Engineer: Which surface of the target does this nanobody cover?

Analyst: It covers an acidic stretch of helix and the adjoining loop on a RelE/ParE family toxin from a type II toxin-antitoxin system. All structures and binding changes here are computed predictions, not lab measurements.

Engineer: Numbering runs sequentially along each chain. The target is: MSKKINIKNFRDEWLDDFFEFSIPHKKIPSDIQITLLRKLDIINAATTWKDLRSPPGNRYEELSGKLNGYSSIRVNKQYRLIFKWVNGKAEDLYLDPHKY

The starting binder is: QVQLVESGGGLVQPGGSLRLSCAASGFTFSTVYGLVMGWFRQAPGQGLEAVAAINFSDGTTYYADSVKGRFTISRDNSKNTLYLQMNSLRAEDTAVYYCAARIRLSTTGSDKAYYWGQGTLVTVSS

The first step puts lysine in place of Gly38, histidine in place of Tyr62 and isoleucine in place of Ala100. Gly38 grazes target Phe21, Ala100 rests against it, and Tyr62 meets target Pro24. Is binding lost?

Analyst: Yes, predicted binding declines sharply, with no reliable pose. Crowding at Phe21 is possible, but no substitution is isolated.

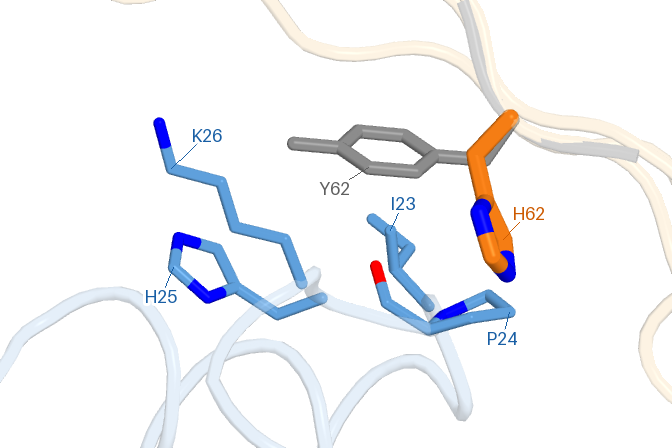
Histidine (orange) in place of Tyr62 (gray), with target Ile23 to Lys26 (blue). These views use one predicted model apiece and draw its polar contacts as dashes; some don't hold up in repeat predictions, and the text doesn't count them.

Engineer: Take arginine in place of Gly38, valine in place of Tyr62 and leucine in place of Arg102, which touches target Phe21 and forms salt bridges with Glu13 and Asp17. Should these go into affinity maturation?

Analyst: No; they are predicted to undermine binding badly, leaving the pose uncertain. Leucine cannot form those bridges, which may contribute.

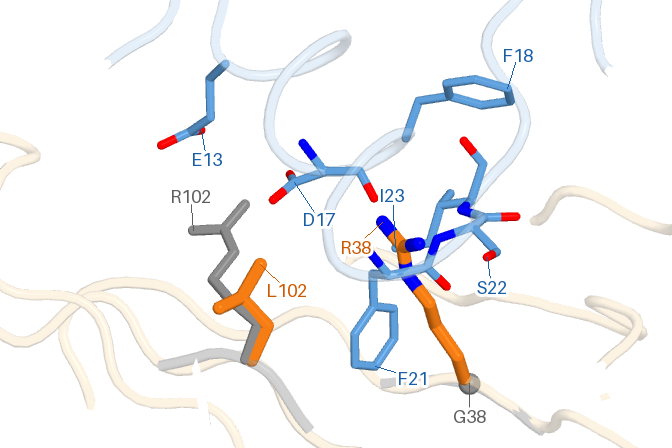
Leucine in place of Arg102 and arginine in place of Gly38, with target Glu13, Asp17 and Phe21.

Engineer: Next come lysine in place of Tyr62, isoleucine in place of Ala100 and arginine in place of Tyr114, which touches target Met1, Glu20 and Phe21. Better or worse?

Analyst: Far worse in the prediction than the template, our best design so far. Without a dependable pose, the cause stays open.

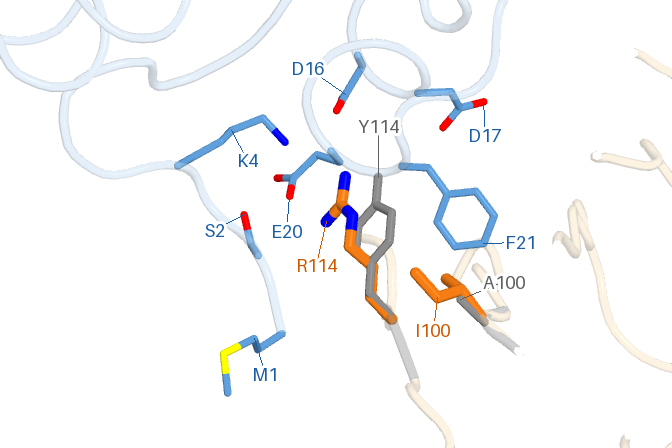
Arginine in place of Tyr114 and isoleucine in place of Ala100, with target Met1, Glu20 and Phe21.

Engineer: With only leucine in place of Tyr62, against target Pro24, is this a worse binder?

Analyst: Yes, it is predicted to bind worse, and its placement is unclear. A flat ring may suit proline better than a branched chain does.

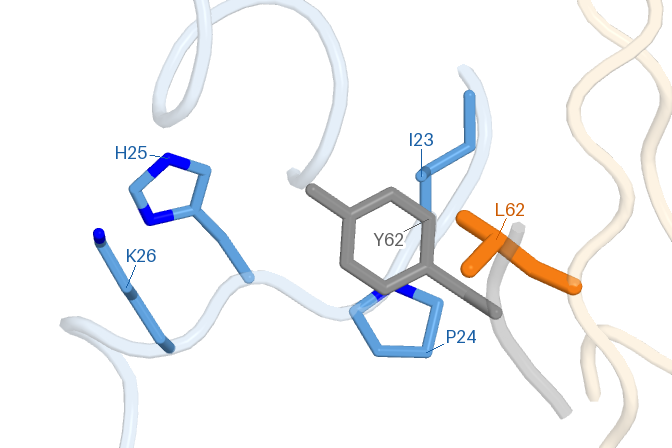
Leucine in place of Tyr62, with target Ile23 to Lys26.

Engineer: Does isoleucine in place of Ala53, which contacts target Ile23, undermine the template?

Analyst: Yes, modelled binding falls and no clear pose emerges. The larger side chain may not fit.

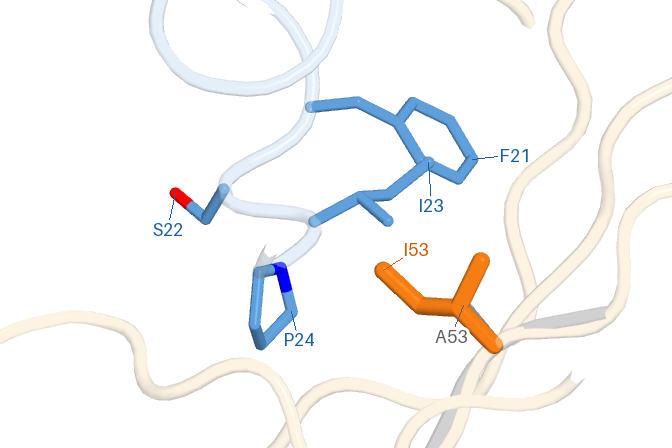
Isoleucine in place of Ala53, with target Phe21 to Pro24.

Engineer: I only have budget for improvements. Does histidine in place of Tyr114, beside target Met1, Glu20 and Phe21, qualify?

Analyst: It qualifies; predicted binding goes up, and this becomes the template. Histidine keeps the packing and backbone hydrogen bond with target Met1, trading Glu20 and Phe21 for Ser2. The smaller ring may sit more easily by the target's N-terminus.

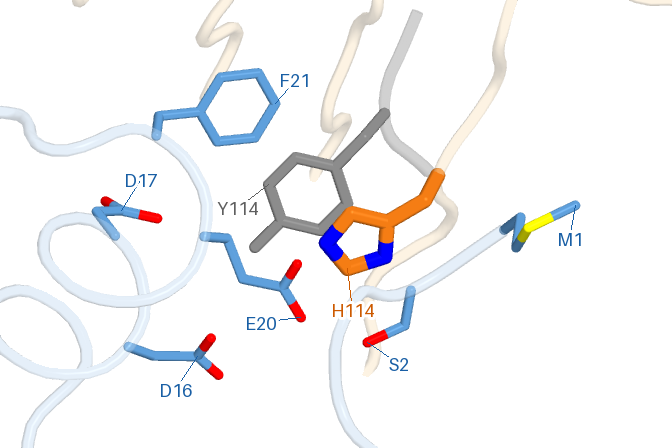
Histidine in place of Tyr114, with target Met1, Ser2, Glu20 and Phe21.

Engineer: Now take arginine in place of Tyr62, phenylalanine in place of Arg104 and arginine in place of Lys112. Tyr62 currently touches target Ser22 and Ile23; the others pair with target Glu13 and Asp16, respectively. Is binding lost?

Analyst: Yes, predicted binding declines steeply, without a trustworthy pose. Losing the tyrosine ring or a positive charge could each matter.

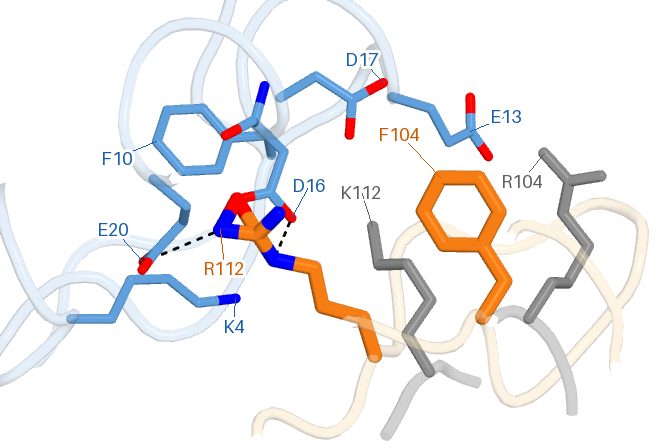
Arginine in place of Lys112 and phenylalanine in place of Arg104, with target Glu13 and Asp16.

Engineer: Consider leucine in place of Tyr62, asparagine in place of Arg102 and arginine in place of His114. The old residues meet the target's loop, acidic helix and N-terminus, respectively. Should these enter maturation?

Analyst: No; computed binding is much weaker and the pose unresolved. That leucine already hurts alone in the starting design, and neutral asparagine may add to the cost.

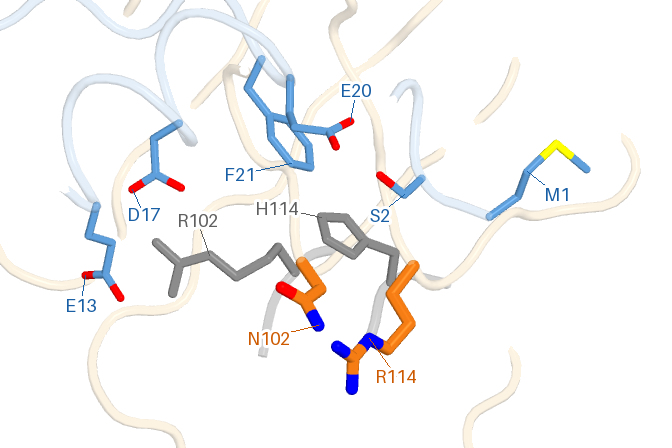
Arginine in place of His114 and asparagine in place of Arg102, with target Met1, Glu13 and Asp17.

Engineer: This step puts proline in place of Tyr33, alanine in place of Val36 and leucine in place of Thr60. Tyr33 has no lasting contact, Val36 touches target Phe21 and Ile23, and Thr60 touches target Ile23 and Pro24. Better or worse?

Analyst: Better, by prediction, and all three join the template. Pro33 makes no steady contact, Ala36 keeps target Ile23, and Leu60 spans target Pro24, His25 and Lys26. The binder shifts: its Asn55 meets target Ile23 and Pro24, hydrogen-bonding to the latter's backbone, while its Ala53 leaves Phe21 and Ile23 and its Arg102 releases Glu13. A fuller grip on the loop may explain the joint gain.

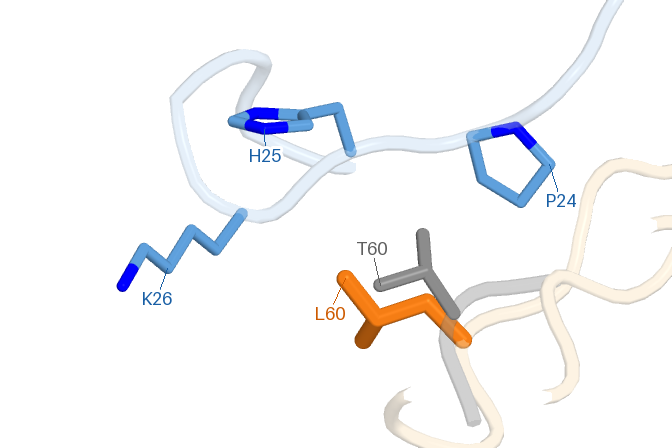
Leucine in place of Thr60, with target Pro24, His25 and Lys26.

Engineer: Is it a worse binder with proline in place of Gly109, which only brushes target Glu13?

Analyst: No, it is predicted to bind better, and the template takes the proline. Its ring rests on Glu13 and may also stiffen the binder's CDR3 loop.

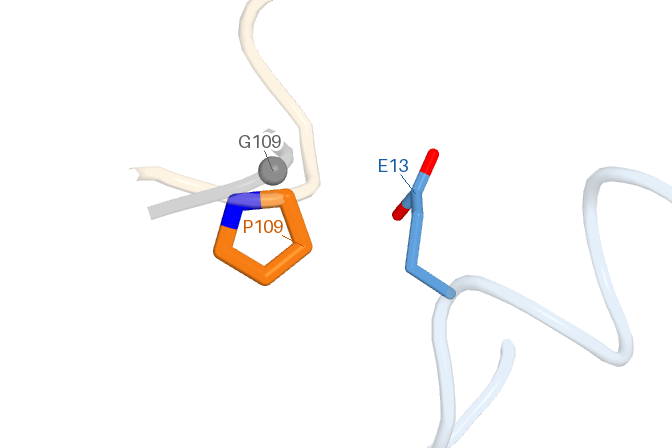
Proline in place of Gly109, with target Glu13.

Engineer: Does glutamine in place of Tyr62, now nestled against target Ser22, Gln33, Ile34 and Leu37, undermine the template?

Analyst: Yes, severely in the prediction, and no pose is convincing. Flexible, polar glutamine probably cannot cover this partly hydrophobic patch as tyrosine does.

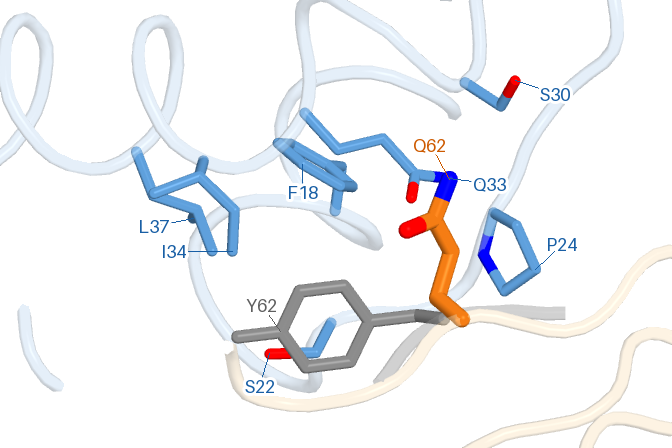
Glutamine in place of Tyr62, with target Ser22, Gln33, Ile34 and Leu37.

Engineer: Take aspartate in place of Ala36, phenylalanine in place of Tyr62 and glycine in place of Ser110. Ala36 touches target Ile23, Tyr62 covers that same patch, and Ser110 skims target Glu13. Does this qualify for my budget?

Analyst: It doesn't; expected binding goes far down, with no settled pose. A charge beside Ile23, the missing tyrosine hydroxyl or a looser loop could be responsible.

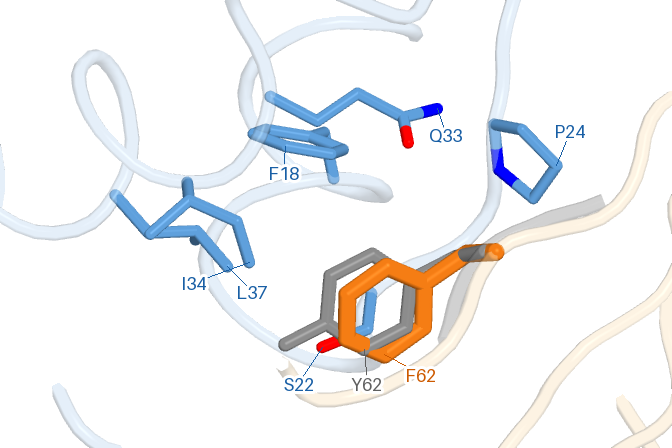
Phenylalanine in place of Tyr62, with target Ser22, Gln33, Ile34 and Leu37.

Engineer: Is binding lost with phenylalanine in place of Asp58, which scarcely reaches target Lys26?

Analyst: Yes, predicted binding drops greatly. Phenylalanine finds no lasting partner and the binder shifts, its Asn55 losing target Pro24 and its Ala36 moving from target Ile23 to Phe21. Aspartate may help position the binder's CDR2 loop.

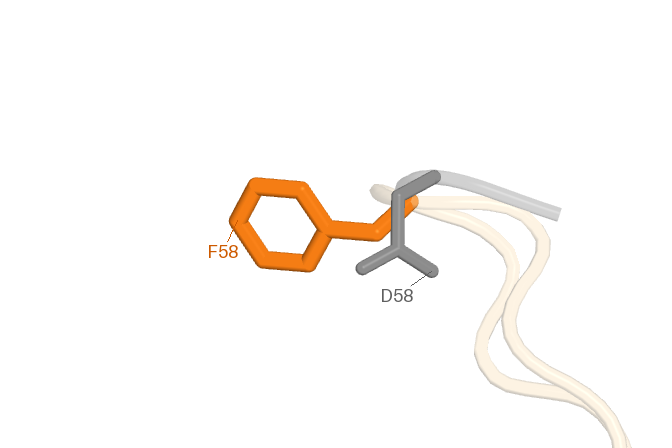
Phenylalanine in place of Asp58, with no target residue near enough to draw.

Engineer: Should threonine in place of Leu60, which lies along target Pro24, His25 and Lys26, go into maturation?

Analyst: No; this reversal is predicted to weaken binding greatly. Threonine keeps only Pro24, the pose moves, and binder Asn55 loses its hydrogen bond. This isolates Leu60 as important in the current template, perhaps for its reach.

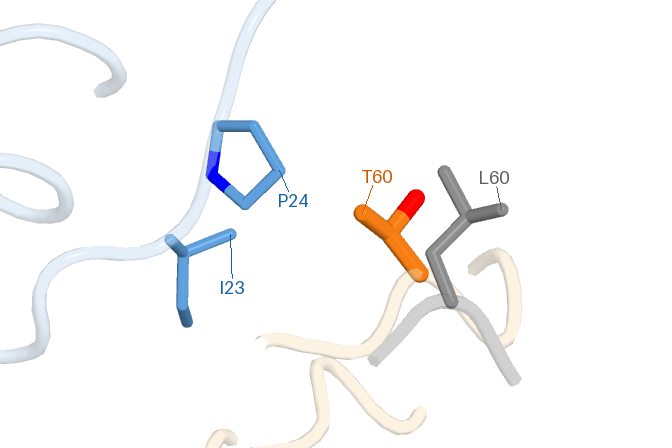
Threonine in place of Leu60, with target Ile23 and Pro24.

Engineer: Would isoleucine in place of Leu60, on that same target loop, bind better or worse?

Analyst: Much worse, as modelled, with no reliable placement. Hydrophobicity alone seems insufficient; like threonine, isoleucine branches close to the backbone, which may fit poorly.

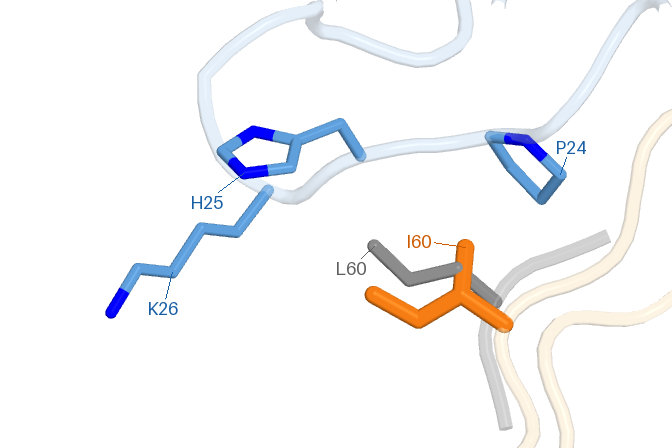
Isoleucine in place of Leu60, with target Pro24, His25 and Lys26.

Engineer: Is it a worse binder with serine in place of Asp58, at the fringe of target Lys26?

Analyst: Yes, far worse by prediction. Serine holds no steady contact, the pose shifts, and binder Asn55 again loses its hydrogen bond. Since small and large replacements both suffer, aspartate's charge may be what matters, though its sparse contact doesn't explain the effect.

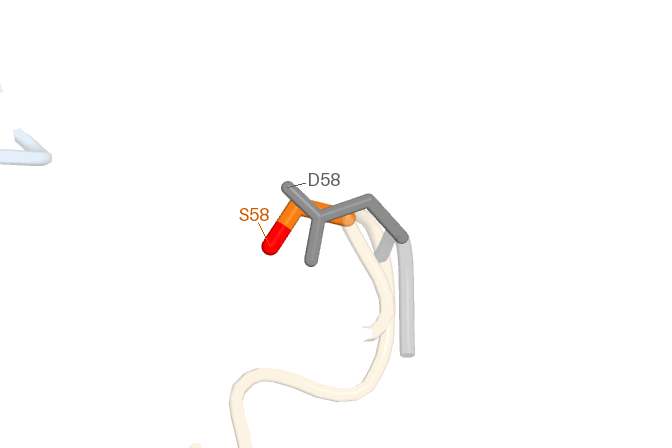
Serine in place of Asp58, with no target residue near enough to draw.

Engineer: Does phenylalanine in place of Leu60 undermine what the template does at target Pro24, His25 and Lys26?

Analyst: Yes, predicted binding falls sharply. The ring touches the same residues, so contacts don't explain it. Leucine's particular shape may matter.

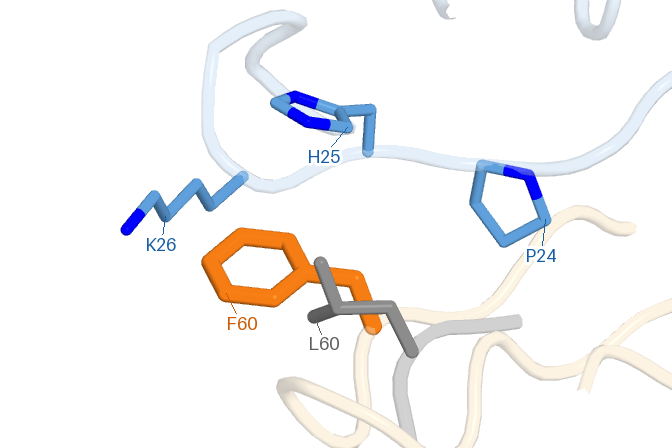
Phenylalanine in place of Leu60, with target Pro24, His25 and Lys26.

Engineer: Which design is best overall?

Analyst: The template carrying Pro33, Ala36, Leu60, Pro109 and His114, predicted to bind far better than the start, with a confidently modelled interface: QVQLVESGGGLVQPGGSLRLSCAASGFTFSTVPGLAMGWFRQAPGQGLEAVAAINFSDGLTYYADSVKGRFTISRDNSKNTLYLQMNSLRAEDTAVYYCAARIRLSTTPSDKAHYWGQGTLVTVSS

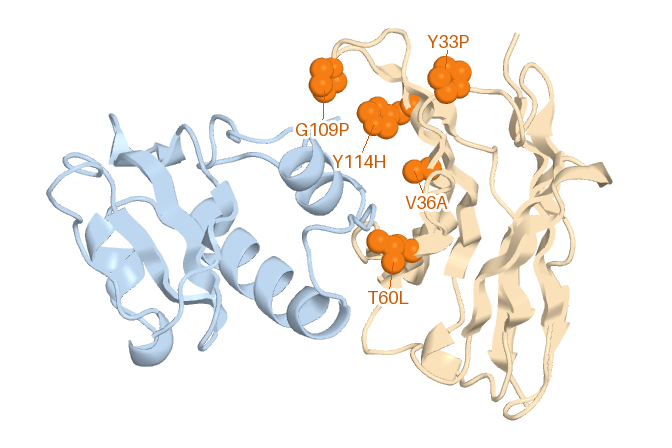
The final complex, with the target pale blue, the binder pale orange and the substituted side chains as orange spheres.

Engineer: What does this target want from a binder?

Analyst: The predictions favor a close fit on the target's loop from Ile23 to Lys26, supplied by the binder's small Ala36, hydrogen-bonding Asn55 and hydrophobic Leu60, with acidic Asp58 nearby. They favor tyrosine at binder position 62, against target Ser22, Gln33, Ile34 and Leu37. The binder's aromatic Phe40, His114 and Trp116 gather on target Phe21 in the final pose. Positive charge suits the acidic helix: binder Arg102 pairs with target Asp17, and binder Lys112 with Glu13, Asp16 and Asp17, while binder Pro109 rests on Glu13.

The predictions argue against replacing Tyr62, neutralizing Asp58, or putting beta-branched or aromatic side chains at position 60. Bulk at binder position 53 also looks unfavorable in the starting pose, while the warning against enlarging Gly38 or Ala100 rests only on combined substitutions.